The target is RNA polymerase alpha subunit C-terminal domain-containing protein, possibly a single domain of it.

Target sequence: MRATLTREELFLLRTPVGNLPASRKLRRGCAQMGFRTLQEIMELGWGKLIHQQGFTYRWMNELTALLEQYQLLHLLQANPSADYR

Starting binder sequence: DEEKFMRLMVRVFRQARKIKKEAKKSGDKAKLKEALKKLRKEFMEEVKAEGLHEFFPFGEEMMAQEIEDSIDDFDNDDDDEDEEAERRRRAA

Predicted starting complex, target first:
Amino acid sequence: MRATLTREELFLLRTPVGNLPASRKLRRGCAQMGFRTLQEIMELGWGKLIHQQGFTYRWMNELTALLEQYQLLHLLQANPSADYR
Amino acid sequence: DEEKFMRLMVRVFRQARKIKKEAKKSGDKAKLKEALKKLRKEFMEEVKAEGLHEFFPFGEEMMAQEIEDSIDDFDNDDDDEDEEAERRRRAA
Repeated sequence: MRATLTREELFLLRTPVGNLPASRKLRRGCAQMGFRTLQEIMELGWGKLIHQQGFTYRWMNELTALLEQYQLLHLLQANPSADYR
Repeated sequence: DEEKFMRLMVRVFRQARKIKKEAKKSGDKAKLKEALKKLRKEFMEEVKAEGLHEFFPFGEEMMAQEIEDSIDDFDNDDDDEDEEAERRRRAA
């Protein structure tokens, strides 16, 4: 399922996490798991994300905090079928 | 059902952040500890009631670890909020 994205949302999803005001724990976890952008996380979906090597709920907490800050949390789905390009 | 689990997780994360923010403001570590333990208990009861154990494979242990990490962060000065508070004290 694909949500309709605004231009701001698409820009934020494509912005490297290192260029966002992400916490240190969030940035480190993304690097460990190989995520450069939020778009990559959204494409995977949290259903597979919780089984990723390196996943912790501490990291997930920091991820949801950042997503809430930018009002993107509704885009994080368990099994996304949408293209977030 | 995955969607239910995610909504529950997000709600718990929001409450935990709110509790930590208020504890940092008040400096009351004992209230932080008790509020997080209550939140964990309520979360685990809801996971059990909704049958969501399969999405939470390290469930209770990971929540306990998150609580301990939150308490440890409160005591440690590596937190960004602690850095802000330290900077203000030096300026005063």

Every structure and binding effect described here is a computer prediction rather than a measurement.

What happens if the binder's R becomes L at position 17? Predicted affinity falls relative to the parent sequence, meaning the best design so far, and the edit is dropped. R17, on the binder's first helix, hydrogen-bonds to the target's N61, rests against A65 and forms a salt bridge with E68. Leucine can make neither polar interaction, which may be why this candidate has no reliable bound pose.

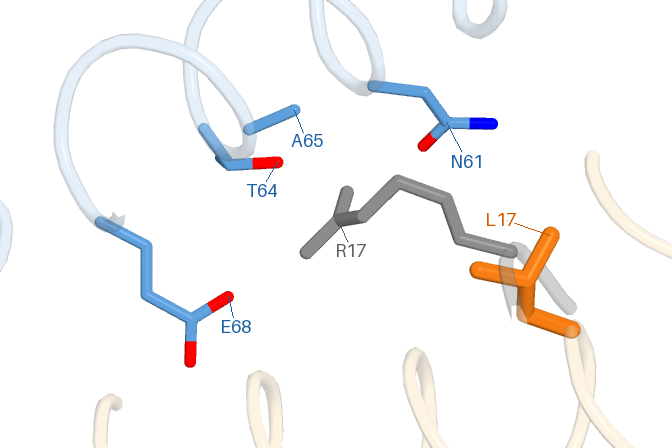
R to L at position 17 beside the target's N61, T64, A65 and E68, with the old side chain gray, the new one orange and target residues blue. In every panel, a dashed line is a polar contact in that particular model; the description keeps to bonds found in a majority of the models.

What about R to K at position 17, together with D to N at position 73? The pair is predicted to be tolerated, and the parent sequence stays. The binder shifts: K17 only grazes the target's E62, and N73, on the third helix, loses the salt bridge to the target's R58. New contacts with the target's I50, H74 and A78 may offset the losses. Since lysine is accepted here and leucine was not, position 17 may prefer a positive charge.

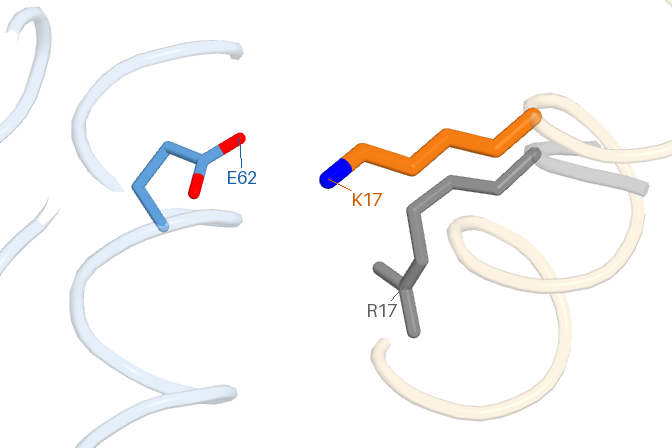
R to K at position 17 near the target's E62, with the old binder overlaid on the new pose.

How does the binder fare with E to R at position 2 and F to H at position 5? These edits are expected to hurt and are set aside. Both original residues lie against the target's W46, and E2 also meets its A78. The candidate has no dependable pose. A more polar ring may suit tryptophan less well, but the charge reversal could also be responsible.

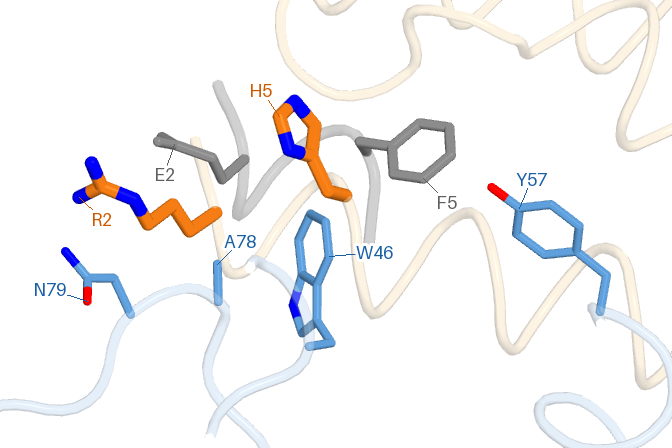
E to R at position 2 and F to H at position 5, with the target's W46, Y57, A78 and N79.

What follows from F to L at position 5 and M to G at position 6? The combination is predicted to impair binding and is discarded. The binder's F5 covers the target's W46, while M6 reaches W46, M60 and L76. No convincing pose remains. Both edits remove nonpolar bulk and glycine tends to loosen helices, though their effects cannot be separated.

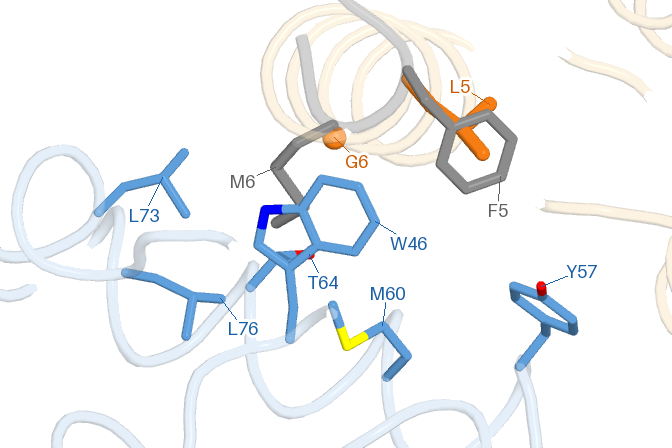
F to L at position 5 and M to G at position 6, overlaid on the earlier pose, with the target's W46, Y57, M60, T64, L73 and L76.

Does V to I at position 10 make a difference? Predicted affinity is essentially unchanged, so valine stays. Either side chain sits against the target's L73, and the extra carbon finds no new partner.

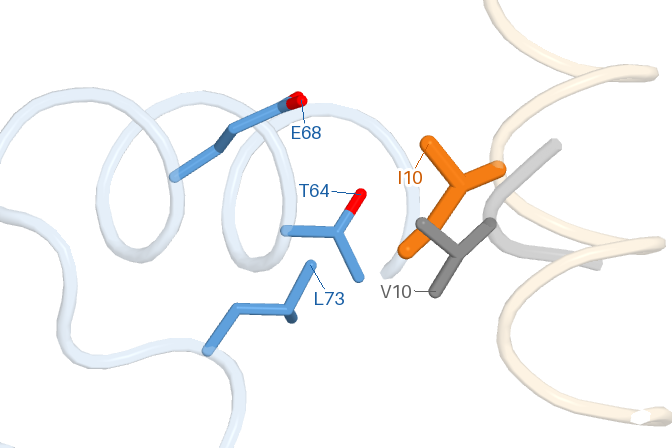
V to I at position 10, with the target's T64, E68 and L73.

What is the effect of F to H at position 13 with D to W at position 69? The pair is predicted to be damaging and is not kept. The binder's F13 nestles among the target's Y57, M60, N61 and T64, while D69 pairs with the target's R58. With a more polar ring at one site and a bulky neutral one at the other, no reliable pose emerges. Either edit could be the cause.

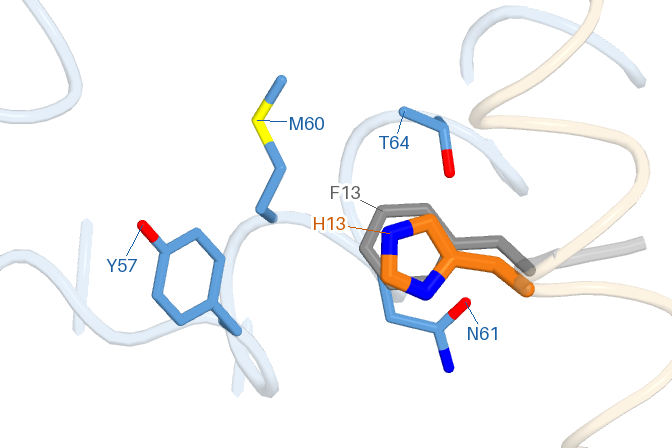
F to H at position 13, with the target's Y57, M60, N61 and T64.

What if D becomes E at both positions 69 and 73? Predicted affinity holds about level, and the parent sequence is retained. Both longer acids still form salt bridges with the target's R58, which suggests some latitude in reach. As the pose shifts, the binder's F58 settles against the target's I50 and Y57, and its F56 leaves Y57.

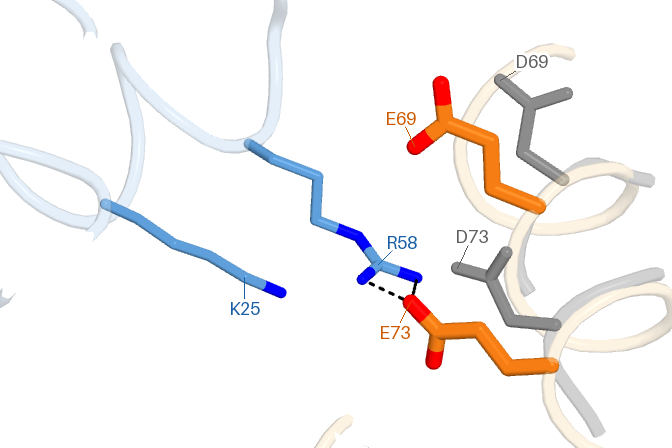
D to E at positions 69 and 73, with the target's K25 and R58 and the old binder overlaid on the new pose.

And F to E at position 13, along with D to E at position 73? This candidate is expected to bind less well and goes no further. It lacks a trustworthy pose. Because E73 was tolerated in the previous candidate, suspicion falls on position 13, where a charge replaces the ring that lay against the target's Y57 and M60.

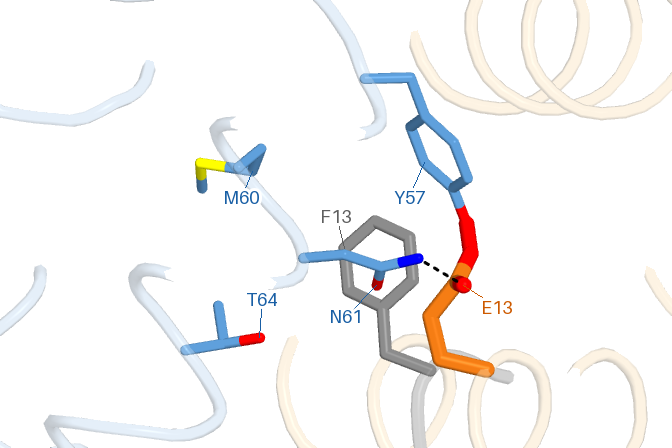
F to E at position 13, with the target's Y57, M60, N61 and T64.

Where do M to F at position 6 and E to A at position 34 lead? Predicted affinity rises, and this candidate becomes the parent sequence. F6 keeps the target's W46 and L76 and trades M60 for L73, plausibly filling this nonpolar patch better. Position 34, on the second helix, has no steady contact before or after, so F6 is the likelier contributor, though it is not tested alone. At the target's Y57, the binder's M9 and F56 give way to F58 and a hydrogen bond from E61.

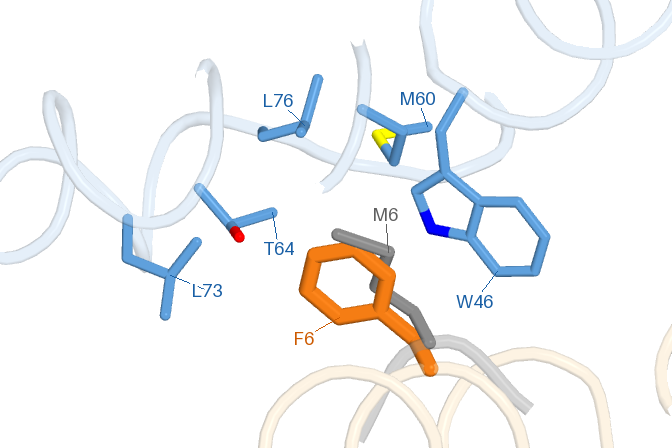
M to F at position 6, with the target's W46, M60, T64, L73 and L76.

Does D to R at position 80 matter? The edit is predicted to be tolerated, without a gain, and is left behind. Neither residue at this site on the binder's fourth helix makes lasting contact with the target, which fits the indifference to charge.

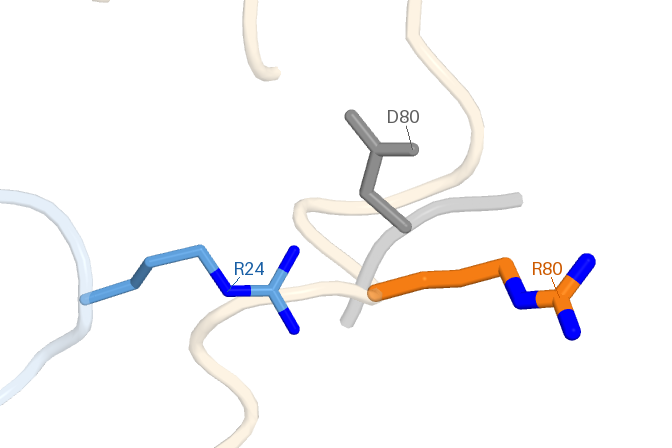
D to R at position 80, with the target's R24.

How about R to Y at position 14? It is expected to hurt, so arginine remains. The binder's R14 forms a salt bridge with the target's E68, whereas tyrosine only brushes it. The bridge from the binder's R17 to E68 also disappears. Losing this charge pairing probably outweighs a new contact between the binder's V10 and the target's T64.

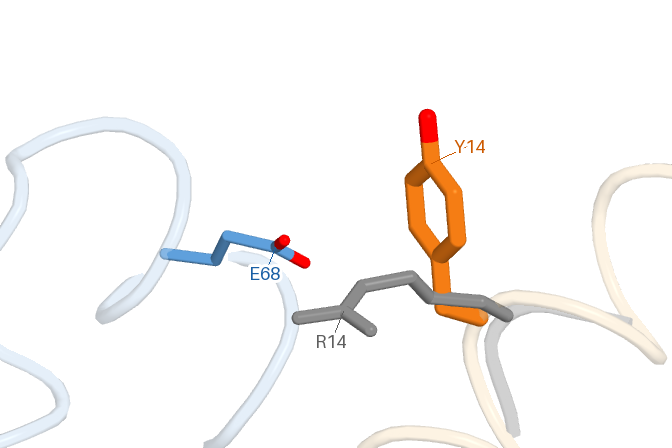
R to Y at position 14, with the target's E68.

What comes of F to Q at position 58 and D to S at position 69? Together they are predicted to improve binding, and both are carried forward. The binder's F58 lay against the target's I50 and Y57, which Q58 hardly reaches. S69 rests on the target's R58, as D69 did in the parent sequence. The binder's M9 regains Y57 while its E61 loses the hydrogen bond there. These contacts do not readily explain the gain.

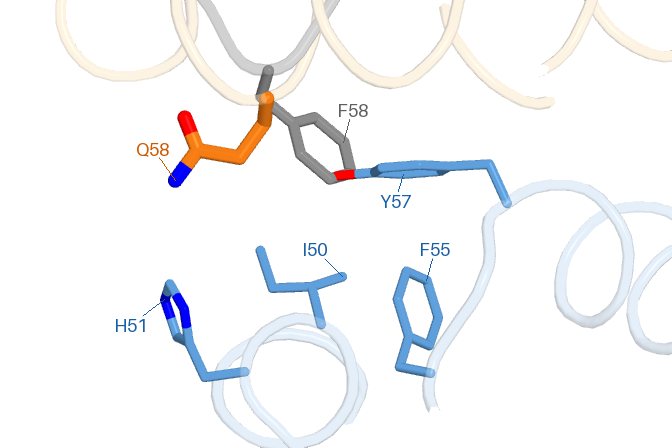
F to Q at position 58, with the target's I50, H51, F55 and Y57.

What do F to L at position 6 and M to L at position 62 do? Predicted affinity falls sharply, and neither is adopted. L6 still meets the target's W46 and L76 but misses L73. L62 loses methionine's contact with the target's Y57, although the binder's M63 and E66 move onto that ring. Poorer nonpolar filling at either site could account for the drop.

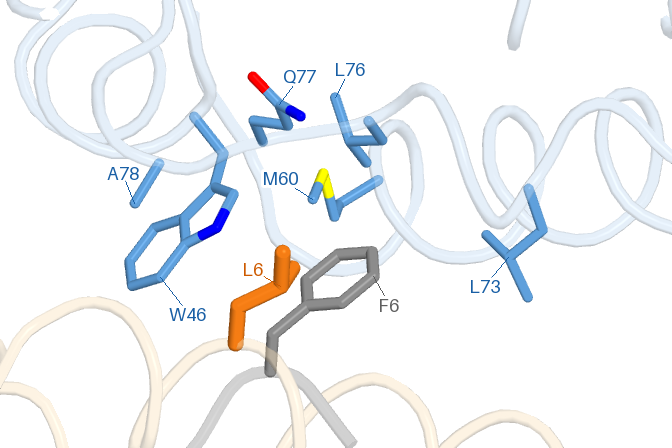
F to L at position 6, with the target's W46, M60, L73, L76, Q77 and A78.

What results from E to L at position 66 with R to M at position 88? The pair is predicted to be advantageous and enters the parent sequence. Position 66 exchanges a hydrogen bond to the target's N61 for contact with Y57, whose ring suits a nonpolar neighbor. M88 just skims the target's P21, where arginine had no steady partner. The binder's F6 also gains the target's M60, and M9 moves from Y57 and M60 to W46. L66 looks the likelier contributor, but is not isolated.

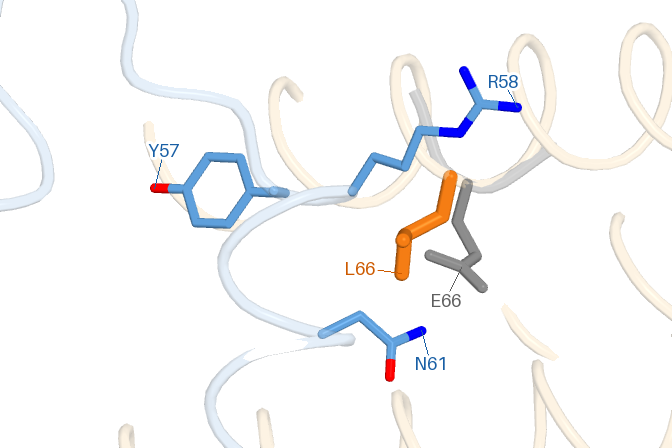
E to L at position 66, with the target's Y57, R58 and N61.

What happens with A to V at position 16? It is expected to help, and valine is carried forward. Alanine had no stable contact, and valine only grazes the target's N61. The benefit may be indirect: the binder's nearby F13 gains contact with the target's Y57 and a backbone hydrogen bond to N61.

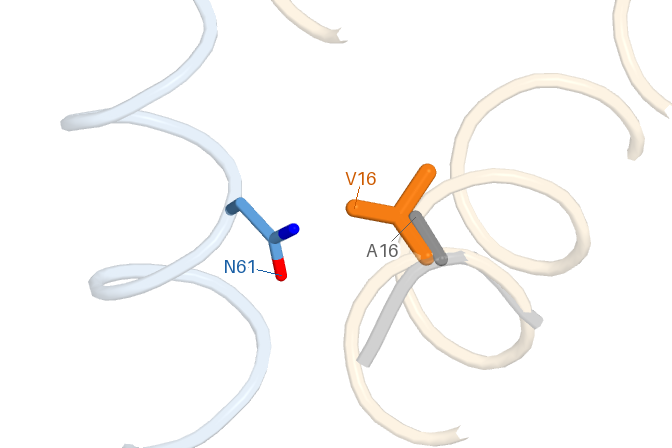
A to V at position 16, with the target's N61.

How do E to D at position 61 and A to R at position 85 compare? Predicted affinity scarcely moves, so the parent sequence stands. Either acid at binder position 61 is only marginally in contact with the target's Y57, and R85 loses alanine's faint contact with the target's R24. Both sites appear peripheral.

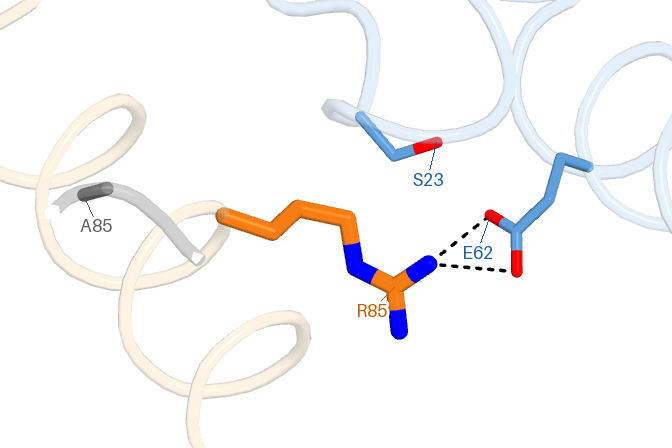
A to R at position 85, with the target's S23 and E62 and the old binder overlaid on the new pose.

What if F to L at position 6 is paired with M to Y at position 9? This is predicted to impair binding severely, and the candidate is dropped. Y9 leaves the target's W46 and hydrogen-bonds to N61, T64 and the backbone of M60, but the pose shifts. L6 loses the target's M60 and L73, the binder's F13 loses Y57, and its E2 loses A78 and N79. Both candidates with L6 fare very poorly, which points to the value of phenylalanine, although each carries another edit.

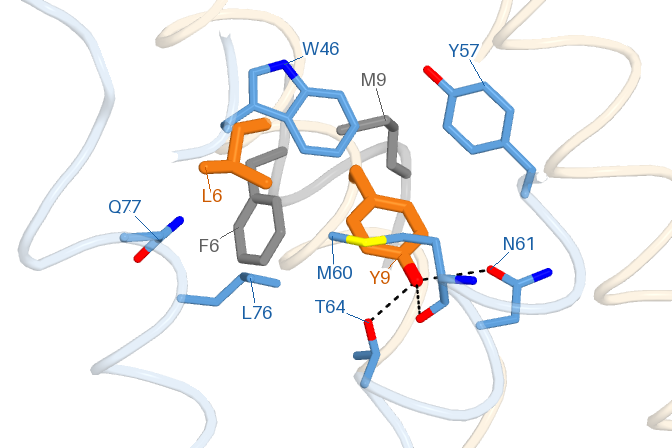
F to L at position 6 and M to Y at position 9, with the target's W46, Y57, M60, N61, T64, L76 and Q77.

Does E to A at position 84 change anything? It is predicted to be neutral and is not taken up. This fourth-helix position makes no sustained contact with the target in either form.

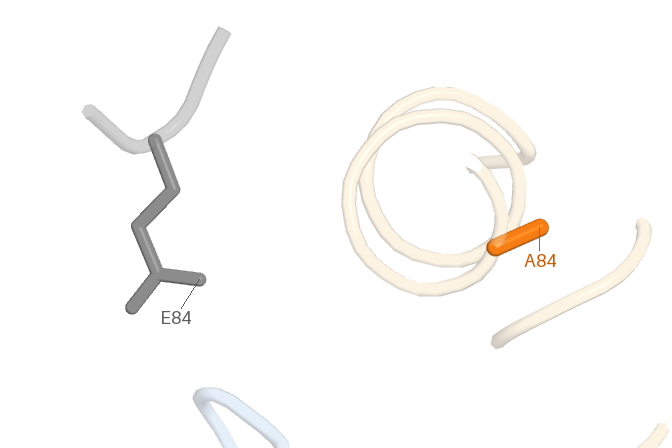
E to A at position 84, with the old binder overlaid on the new pose and no target residue near enough to draw.

What is the outcome of E to P at position 2 with F to Y at position 13? The edits are expected to hurt, and the parent sequence is kept. P2 retains the target's W46 and A78 and adds Y84, but loses the hydrogen bond to N79. Y13 gives up the target's Y57 and the backbone bond to N61. The binder's F6 also loses the target's M60, and its K20 comes close to the like-charged R58 of the target. Any of these could contribute.

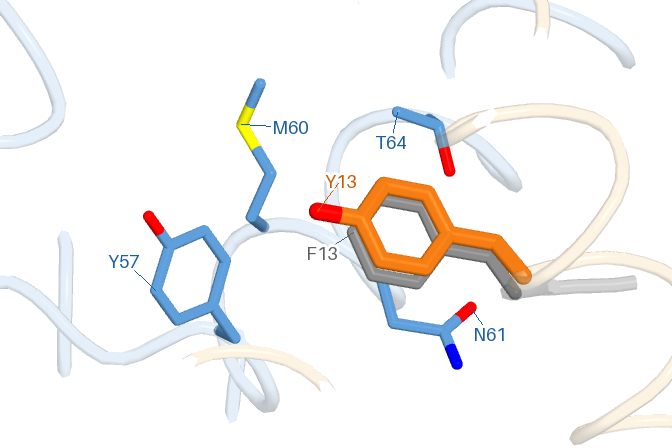
F to Y at position 13, with the target's Y57, M60, N61 and T64.

The best design overall carries F6, V16, A34, Q58, L66, S69 and M88. It has a confidently modelled interface and is predicted to bind far better than the starting binder.

Final binder sequence: DEEKFFRLMVRVFRQVRKIKKEAKKSGDKAKLKAALKKLRKEFMEEVKAEGLHEFFPQGEEMMAQLIESSIDDFDNDDDDEDEEAERMRRAA

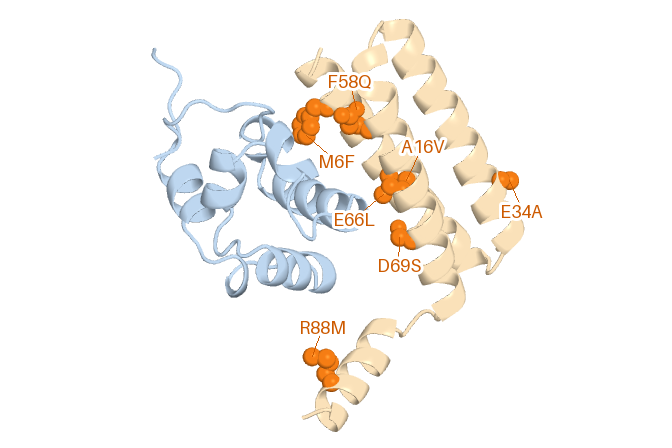
The whole final complex, with the target pale blue, the binder pale orange and side chains that differ from the start as orange spheres.

Against this target, the predictions favor a first helix with a well-filled nonpolar face. The binder's F6 spans the target's W46, M60, L73 and L76, supported by F5 and M9 at W46 and by valine or isoleucine at position 10 against L73. The binder's F13 sits among the target's Y57, M60, N61 and T64, apparently helped by V16. At the edges, the predictions favor E2 near the target's N79, and arginines at positions 14 and 17 facing its E68.

On the third helix, they favor nonpolar M62 and L66 against the target's Y57, where the binder's Q65 adds a hydrogen bond to the backbone. An acid at position 73 pairs with the target's R58 but appears dispensable, and serine suffices at position 69. Edits at positions 80, 84 and 85 offer little.

The predictions discourage uncharged replacements at positions 14 and 17. With less certainty, because the edits came in pairs, they also argue against shrinking positions 5 and 6 or making position 13 more polar. New hydrogen bonds do not guarantee higher predicted affinity when the nonpolar contacts around them are lost.